User: The target is a DUF4279 domain-containing protein from Pseudomonas.

Target sequence: MSFECTLEITANSSQNFSSSKFHVNLPKQYAYKENQKNGNISVSSNDFSFSSWPEFEKNTYDFLENLNFMSSEKELDALALRIAIYYDIEETVIFPFCFSNGLIKKAYEMKLSLEINGYPCSRES

Starting minibinder sequence: MPRIVRFRITEESMELMRQVAEALGDEDAPFSFIIEPRDDGDMVRFRFFVNGELVIETEDIPQEDMEEVLREGLARYLRRVQ

Backbone model:
Amino acid sequence: MSFECTLEITANSSQNFSSSKFHVNLPKQYAYKENQKNGNISVSSNDFSFSSWPEFEKNTYDFLENLNFMSSEKELDALALRIAIYYDIEETVIFPFCFSNGLIKKAYEMKLSLEINGYPCSRES
Amino acid sequence: MPRIVRFRITEESMELMRQVAEALGDEDAPFSFIIEPRDDGDMVRFRFFVNGELVIETEDIPQEDMEEVLREGLARYLRRVQ
């Protein structure tokens, strides 16, 4: 069984936040978005699939490592890691999720709250 | 009938999970969640495990209550293991 996943860090920005200075540190493979109404920003990973929780954890840990600089940015606050997992409703009726102690510690050090979203899907088109 | 599962783990719950991890002393101890969406809308059954031990198990609860249930259950568990 495999899942598809996208990771995103969201944050609130202050009026002194400079998106151009932010982009100097942003790895080029990640997508940046800014919400005009509320000043929130987000940085998203590429979609990836995983078939084991260690595989999920490695992808997630690498994403957090590449975005460490966000946790030191004084013009950002309320950082949240959003995890979108797409699951096949024809294969499962439960949504399992697993975090290791190490991933919890990393997220805590970055002052992240967590949001886990399971999106039901069908592979038929 | 299929529902989006949304589960926020607040900074307060993250701090409690970190404290549990310290009390256990096992760097590899997993925190596991099983969320079962129910047929009639916004309800879930929620189970939470620390290092394989069932710590929280609910009947049908509103999805938005999962974080409060997690937070309260983590606090109770922490009092037992400290």
């Amino acid at each position: 069984m495999s899942f598809e996943c996208t990771l995103e860090i969201t944050a609130n920005s202050s009026q002194n936040f400079s998106s151009s200075k932010f982009h100097v540190n942003l790895p080029k493979q990640y997508a940046y978005k800014e919400n005009q109404k509320n000043g929130n920003i987000s940085v998203s990973s590429n979609d990836f699939s995983f078939s084991s929780w260690p595989e999920f954890e490695k992808n997630t840990y690498d994403f957090l490592e590449n975005l460490n600089f966000m946790s030191s940015e004084k013009e950002l606050d309320a950082l949240a890691l959003r995890i979108a997992i797409y699951y096949d409703i024809e294969e499962t009726v439960i949504f399992p999720f697993c975090f290791s102690n190490g991933l919890i510690k990393k997220a805590y050090e970055m002052k992240l709250s967590l949001e886990i979203n399971g999106y039901p899907c069908s592979r038929e088109s | 009938m299929p529902r989006i599962v949304r589960f926020r783990i607040t900074e307060e719950s993250m701090e409690l999970m970190r404290q549990v991890a310290e009390a256990l002393g096992d760097e590899d101890a997993p925190f596991s969640f099983i969320i079962e969406p129910r047929d009639d809308g916004d309800m879930v059954r929620f189970r939470f495990f620390v290092n394989g031990e069932l710590v929280i198990e609910t009947e049908d609860i509103p999805q938005e209550d999962m974080e409060e249930v997690l937070r309260e259950g983590l606090a109770r568990y922490l009092r037992r293991v400290q």

Expert: Every structure and every effect on binding described here comes from computation rather than measurement.

User: What does p.Ile34Val/p.Ile35Tyr do to the binder?

Expert: Computed binding goes down relative to the start. In the binder's second strand, Val34 still rests against target Ile94, and Tyr35 keeps the packing and backbone hydrogen bond with target Phe95. These largely unchanged contacts do not explain the loss, and the starting design stays.

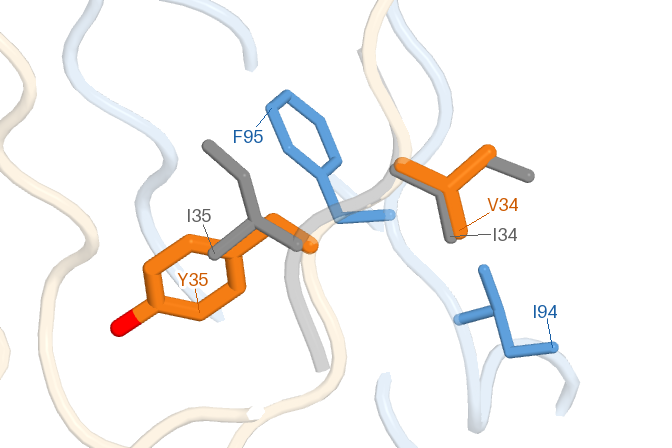
Substitutions p.Ile34Val/p.Ile35Tyr beside target Ile94 and Phe95, with old side chains gray, new ones orange and target residues blue. These views use one predicted model apiece and draw its polar contacts as dashes; the description keeps to bonds found in a majority of the models.

User: What about p.Phe7Leu/p.Glu27Pro?

Expert: Computed binding goes up, making this the best design so far. In the binder's first strand, Leu7 keeps the backbone hydrogen bond to target Ile116 but loses the phenylalanine's packing. In a binder loop, Glu27 only grazes target Asn101, whereas Pro27 makes a backbone hydrogen bond with target Gly102. Proline may steady the loop, but neither substitution is tested alone. Both carry forward.

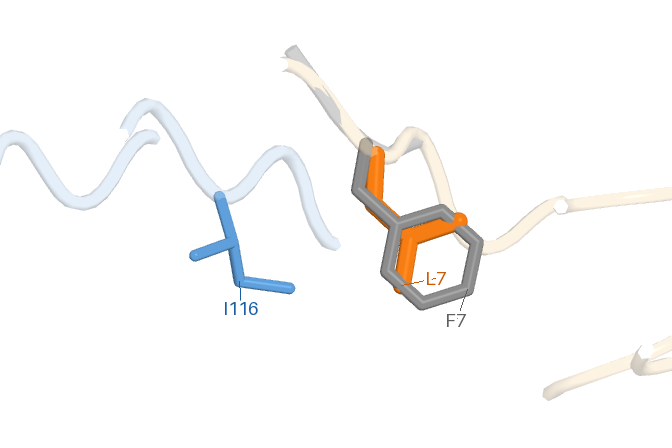
Substitution p.Phe7Leu beside target Ile116.

User: How does p.Pro2Ile/p.Arg6Ile fare?

Expert: It sends computed binding sharply down, and the binder cannot be placed reliably. Beforehand, binder Pro2 only brushes target Pro120, while Arg6, in the binder's first strand, forms a salt bridge with target Glu115 and a hydrogen bond with target Asn117. An isoleucine side chain can make neither, a plausible cause, though the change at position 2 may contribute.

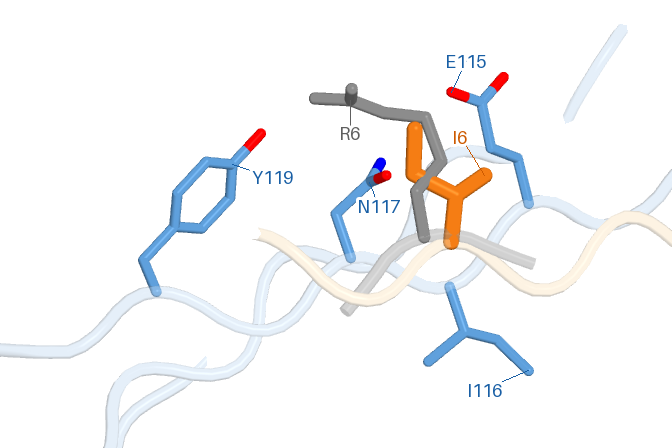
Substitution p.Arg6Ile with target Glu115, Ile116, Asn117 and Tyr119.

User: And p.Glu15Asp/p.Phe33Tyr?

Expert: Computed binding goes far down, again without a dependable model of the complex. In the best design so far, Glu15 in the binder's first helix hydrogen-bonds to target Tyr108, and binder Phe33 lies against target Phe97 and Phe99. Aspartate may be too short, or tyrosine's hydroxyl may suit that nonpolar patch poorly; this candidate cannot separate the two.

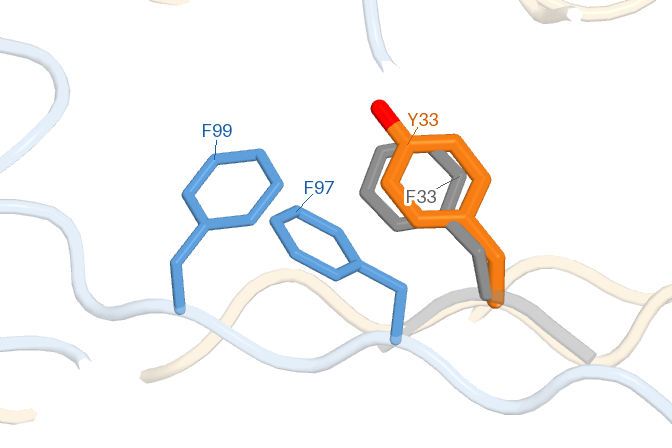
Substitution p.Phe33Tyr beside target Phe97 and Phe99.

User: What happens with p.Phe33Leu?

Expert: Computed binding is about the same, so Phe33 stays. Leucine at this second-strand position preserves the backbone hydrogen bond and packing with target Phe97, though it no longer reaches target Phe99. A smaller hydrophobic side chain apparently suffices here.

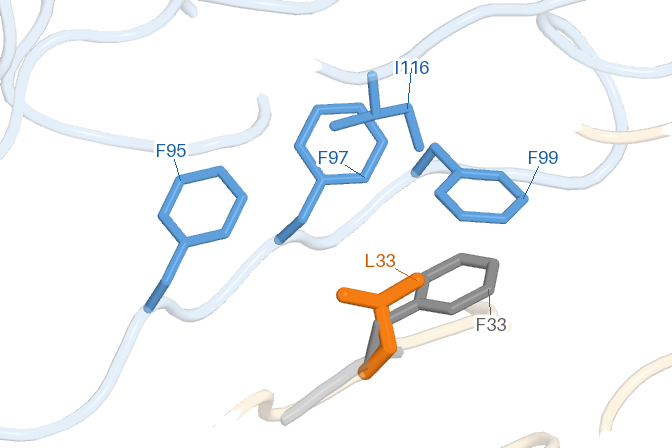
Substitution p.Phe33Leu among target Phe95, Phe97, Phe99 and Ile116.

User: What does p.Glu22Ile do?

Expert: This substitution takes computed binding down. Glu22, in the binder's first helix, hardly meets target Lys105, and isoleucine finds no consistent partner. The cost may be indirect, since target Tyr108 loses its packing with binder Met14 and its hydrogen bond with binder Glu15.

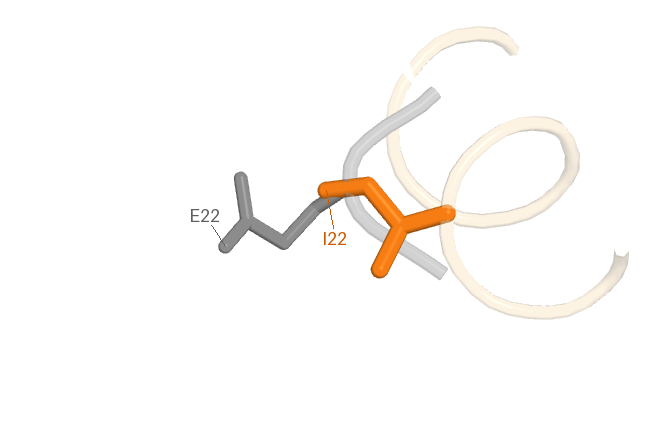
Substitution p.Glu22Ile, with the old binder overlaid on the new pose and no target residue near enough to draw.

User: How about p.Met17Glu?

Expert: Computed binding goes down steeply, and no trustworthy bound arrangement emerges. From the binder's first helix, Met17 reaches target Phe99 and Ile104. Glutamate probably puts a charge against these hydrophobic side chains, where little would repay the cost of shedding its water.

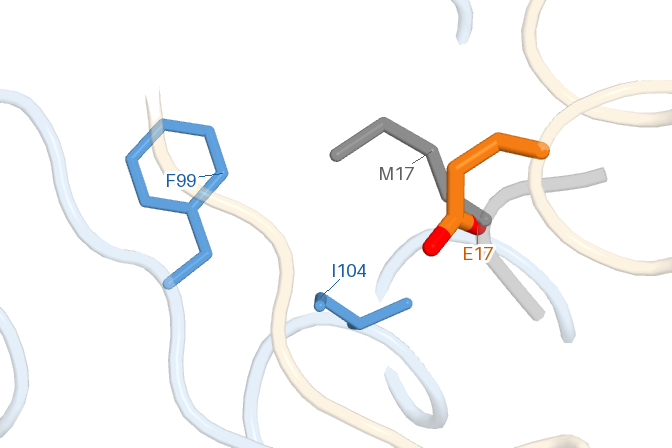
Substitution p.Met17Glu beside target Phe99 and Ile104.

User: And p.Met14Arg?

Expert: Computed binding goes a long way down. Met14, on the same binder helix, nestles among target Ile104, Ala107, Tyr108 and Leu114. Of these, arginine keeps only Tyr108, while adding packing against target Leu112 and a hydrogen bond to its backbone. That bond seemingly cannot make up for lost hydrophobic contact and a bulky charged group at this site.

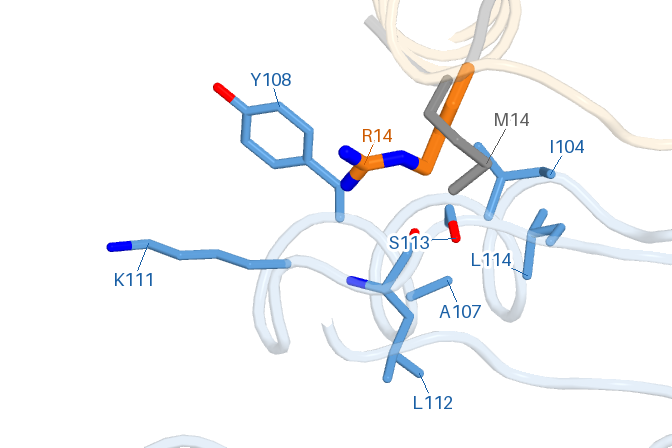
Substitution p.Met14Arg among target Ile104, Ala107, Tyr108, Leu112 and Leu114.

User: What comes of p.Asp26Asn?

Expert: Computed binding goes down. Binder Asp26, in a loop, uses its backbone to hydrogen-bond to target Asn101, while asparagine holds no lasting contact. The neighboring bond between binder Pro27 and target Gly102 also disappears, so aspartate may help set the loop's shape.

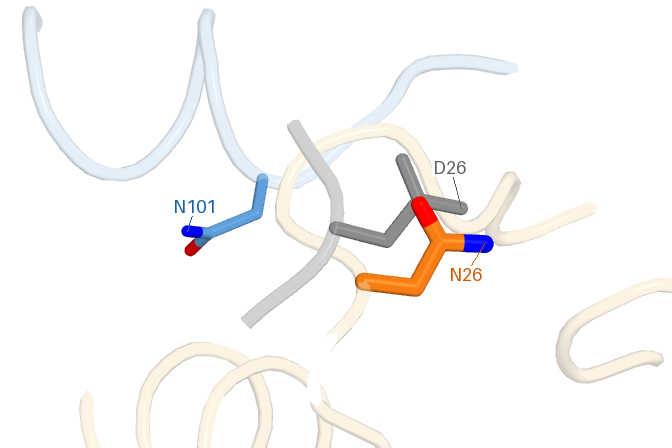
Substitution p.Asp26Asn near target Asn101.

User: What about p.Arg3Met?

Expert: With this candidate, computed binding goes down by a large margin. Methionine, in the binder's opening loop, keeps the backbone hydrogen bond to target Tyr87 and even adds contact with target Ile89. A positive charge is removed, but the contacts do not account for the drop.

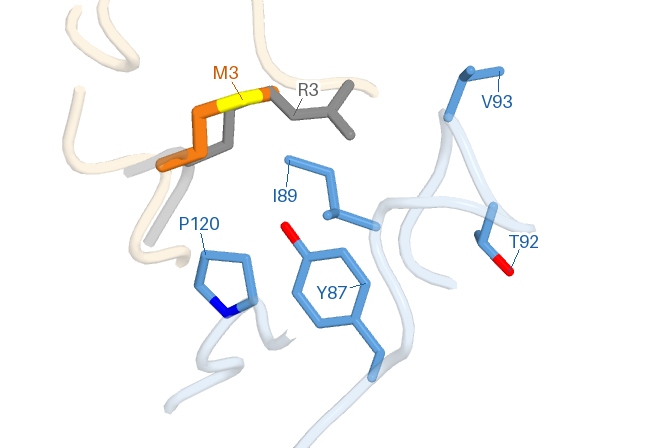
Substitution p.Arg3Met with target Tyr87, Ile89, Thr92, Val93 and Pro120.

User: How does p.Val5Tyr fare?

Expert: It drives computed binding far down. In the binder's first strand, tyrosine retains valine's packing with target Phe95 and backbone bond with target Gly118, and also reaches target Tyr87. However, binder Met17 loses target Phe99, and the binder loop loses its bonds to target Asn101 and Gly102. The larger ring may shift how the whole binder sits.

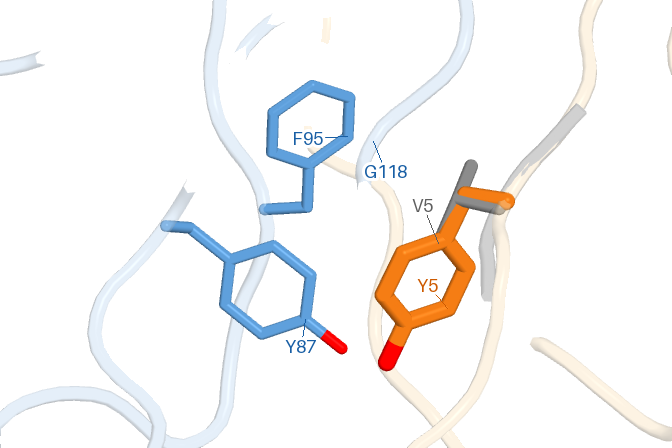
Substitution p.Val5Tyr beside target Tyr87, Phe95 and Gly118.

User: And p.Ala21Tyr?

Expert: Computed binding goes down. Ala21, in the binder's first helix, sits against target Asn101 and Lys105. Tyrosine touches target Ser100, Asn101 and Ile104 and hydrogen-bonds to the target backbone at Phe99 and Asn101. Meanwhile binder Ile9, Met14 and Met17 lose contact with target Ile116, Tyr108 and Phe99, respectively, suggesting that the added bulk loosens packing elsewhere.

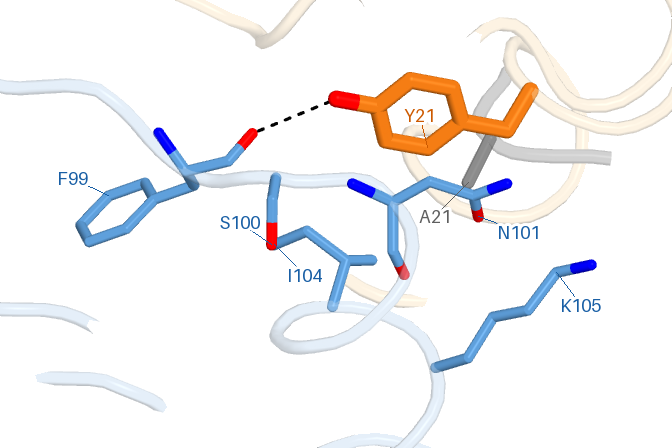
Substitution p.Ala21Tyr among target Phe99, Ser100, Asn101, Ile104 and Lys105.

User: What happens with p.Arg18Leu?

Expert: Computed binding goes up, and Leu18 joins the best design so far. Arginine at this binder helix position leans only on target Tyr108, whereas leucine also meets Ile104 and Lys105 of the target helix. A compact nonpolar side chain may suit that surface better, even though hydrogen bonds from binder Glu15, Asp26 and Pro27 are lost.

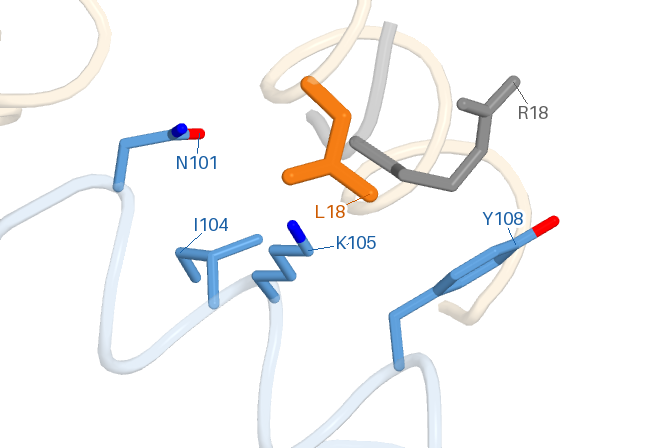
Substitution p.Arg18Leu with target Asn101, Ile104, Lys105 and Tyr108.

User: What does p.Leu18Pro/p.Phe31Leu do?

Expert: It leaves computed binding roughly level, so neither substitution is kept. Binder Pro18 touches only target Tyr108. In the binder's second strand, Leu31 keeps the backbone bond with target Phe99 and packs against that residue instead of target Asn101. Proline usually strains a helix, so either the substitutions offset each other or Leu18's wider contacts are not essential.

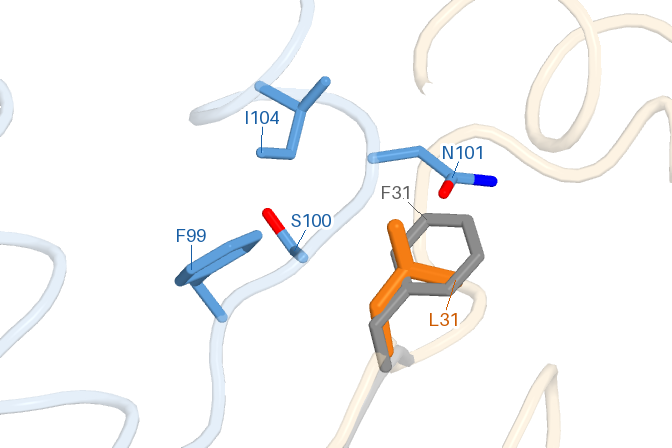
Substitution p.Phe31Leu with target Phe99, Ser100, Asn101 and Ile104.

User: How about p.Glu11Gln?

Expert: This moves computed binding up and gives a new best design so far. Glu11, early in the binder's first helix, simply rests on target Tyr108. Glutamine packs against target Tyr108, Lys111 and Leu112 and hydrogen-bonds to the backbones of Tyr108 and Leu112. The likely reason is that its amide can donate hydrogen bonds to backbone carbonyls, which a charged carboxylate cannot.

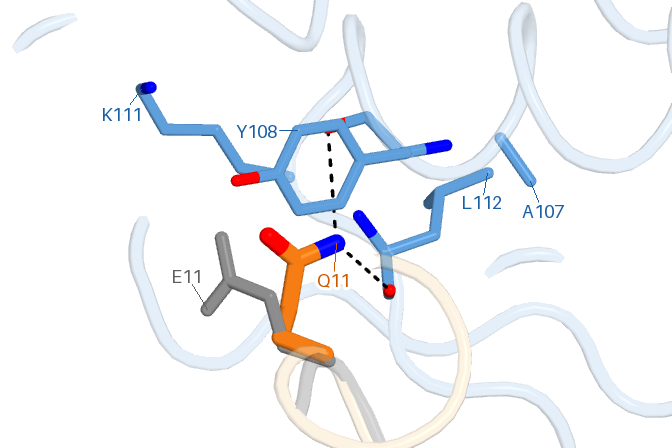
Substitution p.Glu11Gln beside target Ala107, Tyr108, Lys111 and Leu112.

User: And p.Gln11Glu/p.Met14Gln?

Expert: Computed binding holds about steady, so the binder retains Gln11 and Met14. Restoring glutamate removes position 11's hydrogen bonds to the target backbone at Tyr108 and Leu112, but binder Gln14 now makes them, while keeping methionine's contact with target Ile104 and Leu114. This looks like compensation, with the amide supplied from the next helical turn.

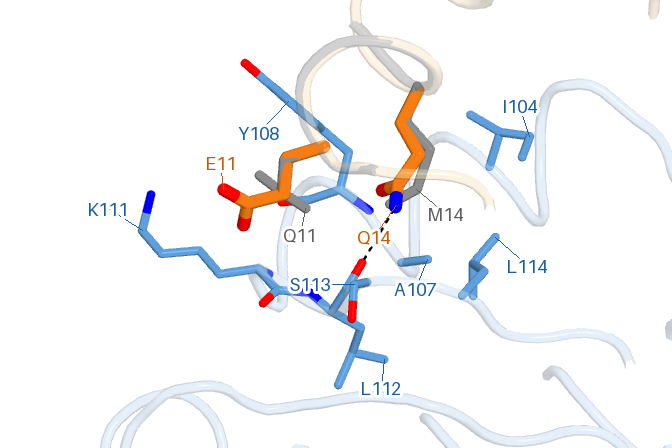
Substitutions p.Gln11Glu/p.Met14Gln with target Ile104, Tyr108, Leu112 and Leu114.

User: What about p.Arg8Asn?

Expert: Computed binding hardly changes, and Arg8 stays. From the binder's first strand, arginine only skims target Ser113, Leu114 and Glu115, and asparagine is similarly marginal to the latter two. This side chain probably contributes little.

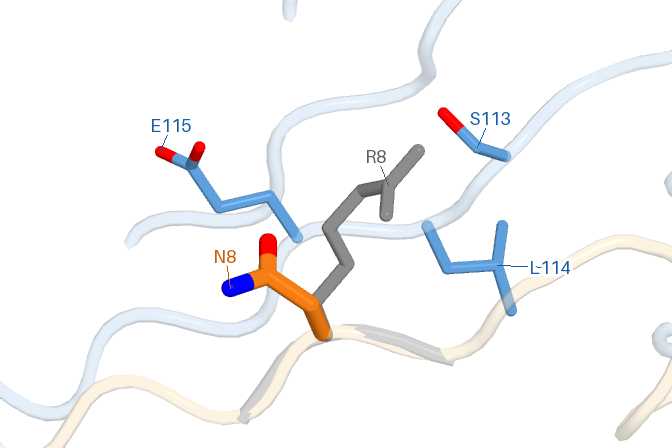
Substitution p.Arg8Asn near target Ser113, Leu114 and Glu115.

User: Which candidate ranks highest overall?

Expert: The one carrying p.Phe7Leu/p.Glu11Gln/p.Arg18Leu/p.Glu27Pro. Its computed binding is far above that of the start, and its interface is predicted with confidence.

Final sequence: MPRIVRLRITQESMELMLQVAEALGDPDAPFSFIIEPRDDGDMVRFRFFVNGELVIETEDIPQEDMEEVLREGLARYLRRVQ

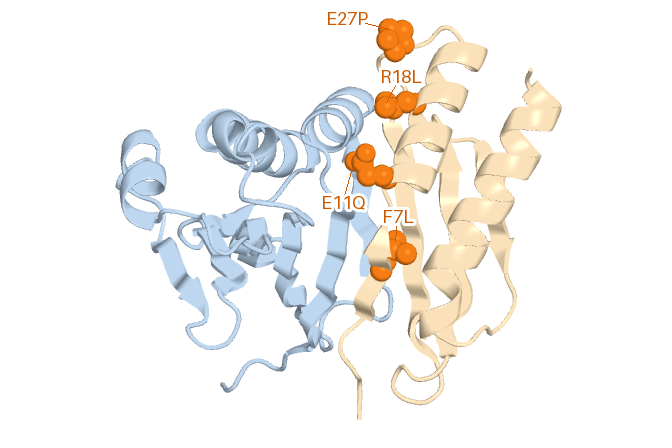
The whole final complex, with the target pale blue, the binder pale orange and side chains that differ from the start as orange spheres.

User: What does this target want from a binder?

Expert: The predictions favor a binder that pairs with two target strands and lays a helix against the target's helix. Binder positions 5, 7 and 9 make backbone bonds with target Gly118, Ile116 and Leu114, and positions 31, 33 and 35 with target Phe99, Phe97 and Phe95. Along the binder strands, the favored design has a compact valine at 5, hydrophobic isoleucine at 9, and arginine at 6 facing target Glu115 and Asn117. Either phenylalanine or leucine serves at 33.

On the binder helix, the predictions favor nonpolar Met17 and Leu18 around target Ile104, uncharged methionine or glutamine at 14, and an amide at 11 or 14 to meet the target backbone at Tyr108 and Leu112. They argue against arginine at 14, glutamate at 17 and bulky tyrosine at 5 or 21. They also favor keeping binder Arg3, Glu22 and Asp26, where the replacements tried lower computed binding although direct contact with the target is sparse.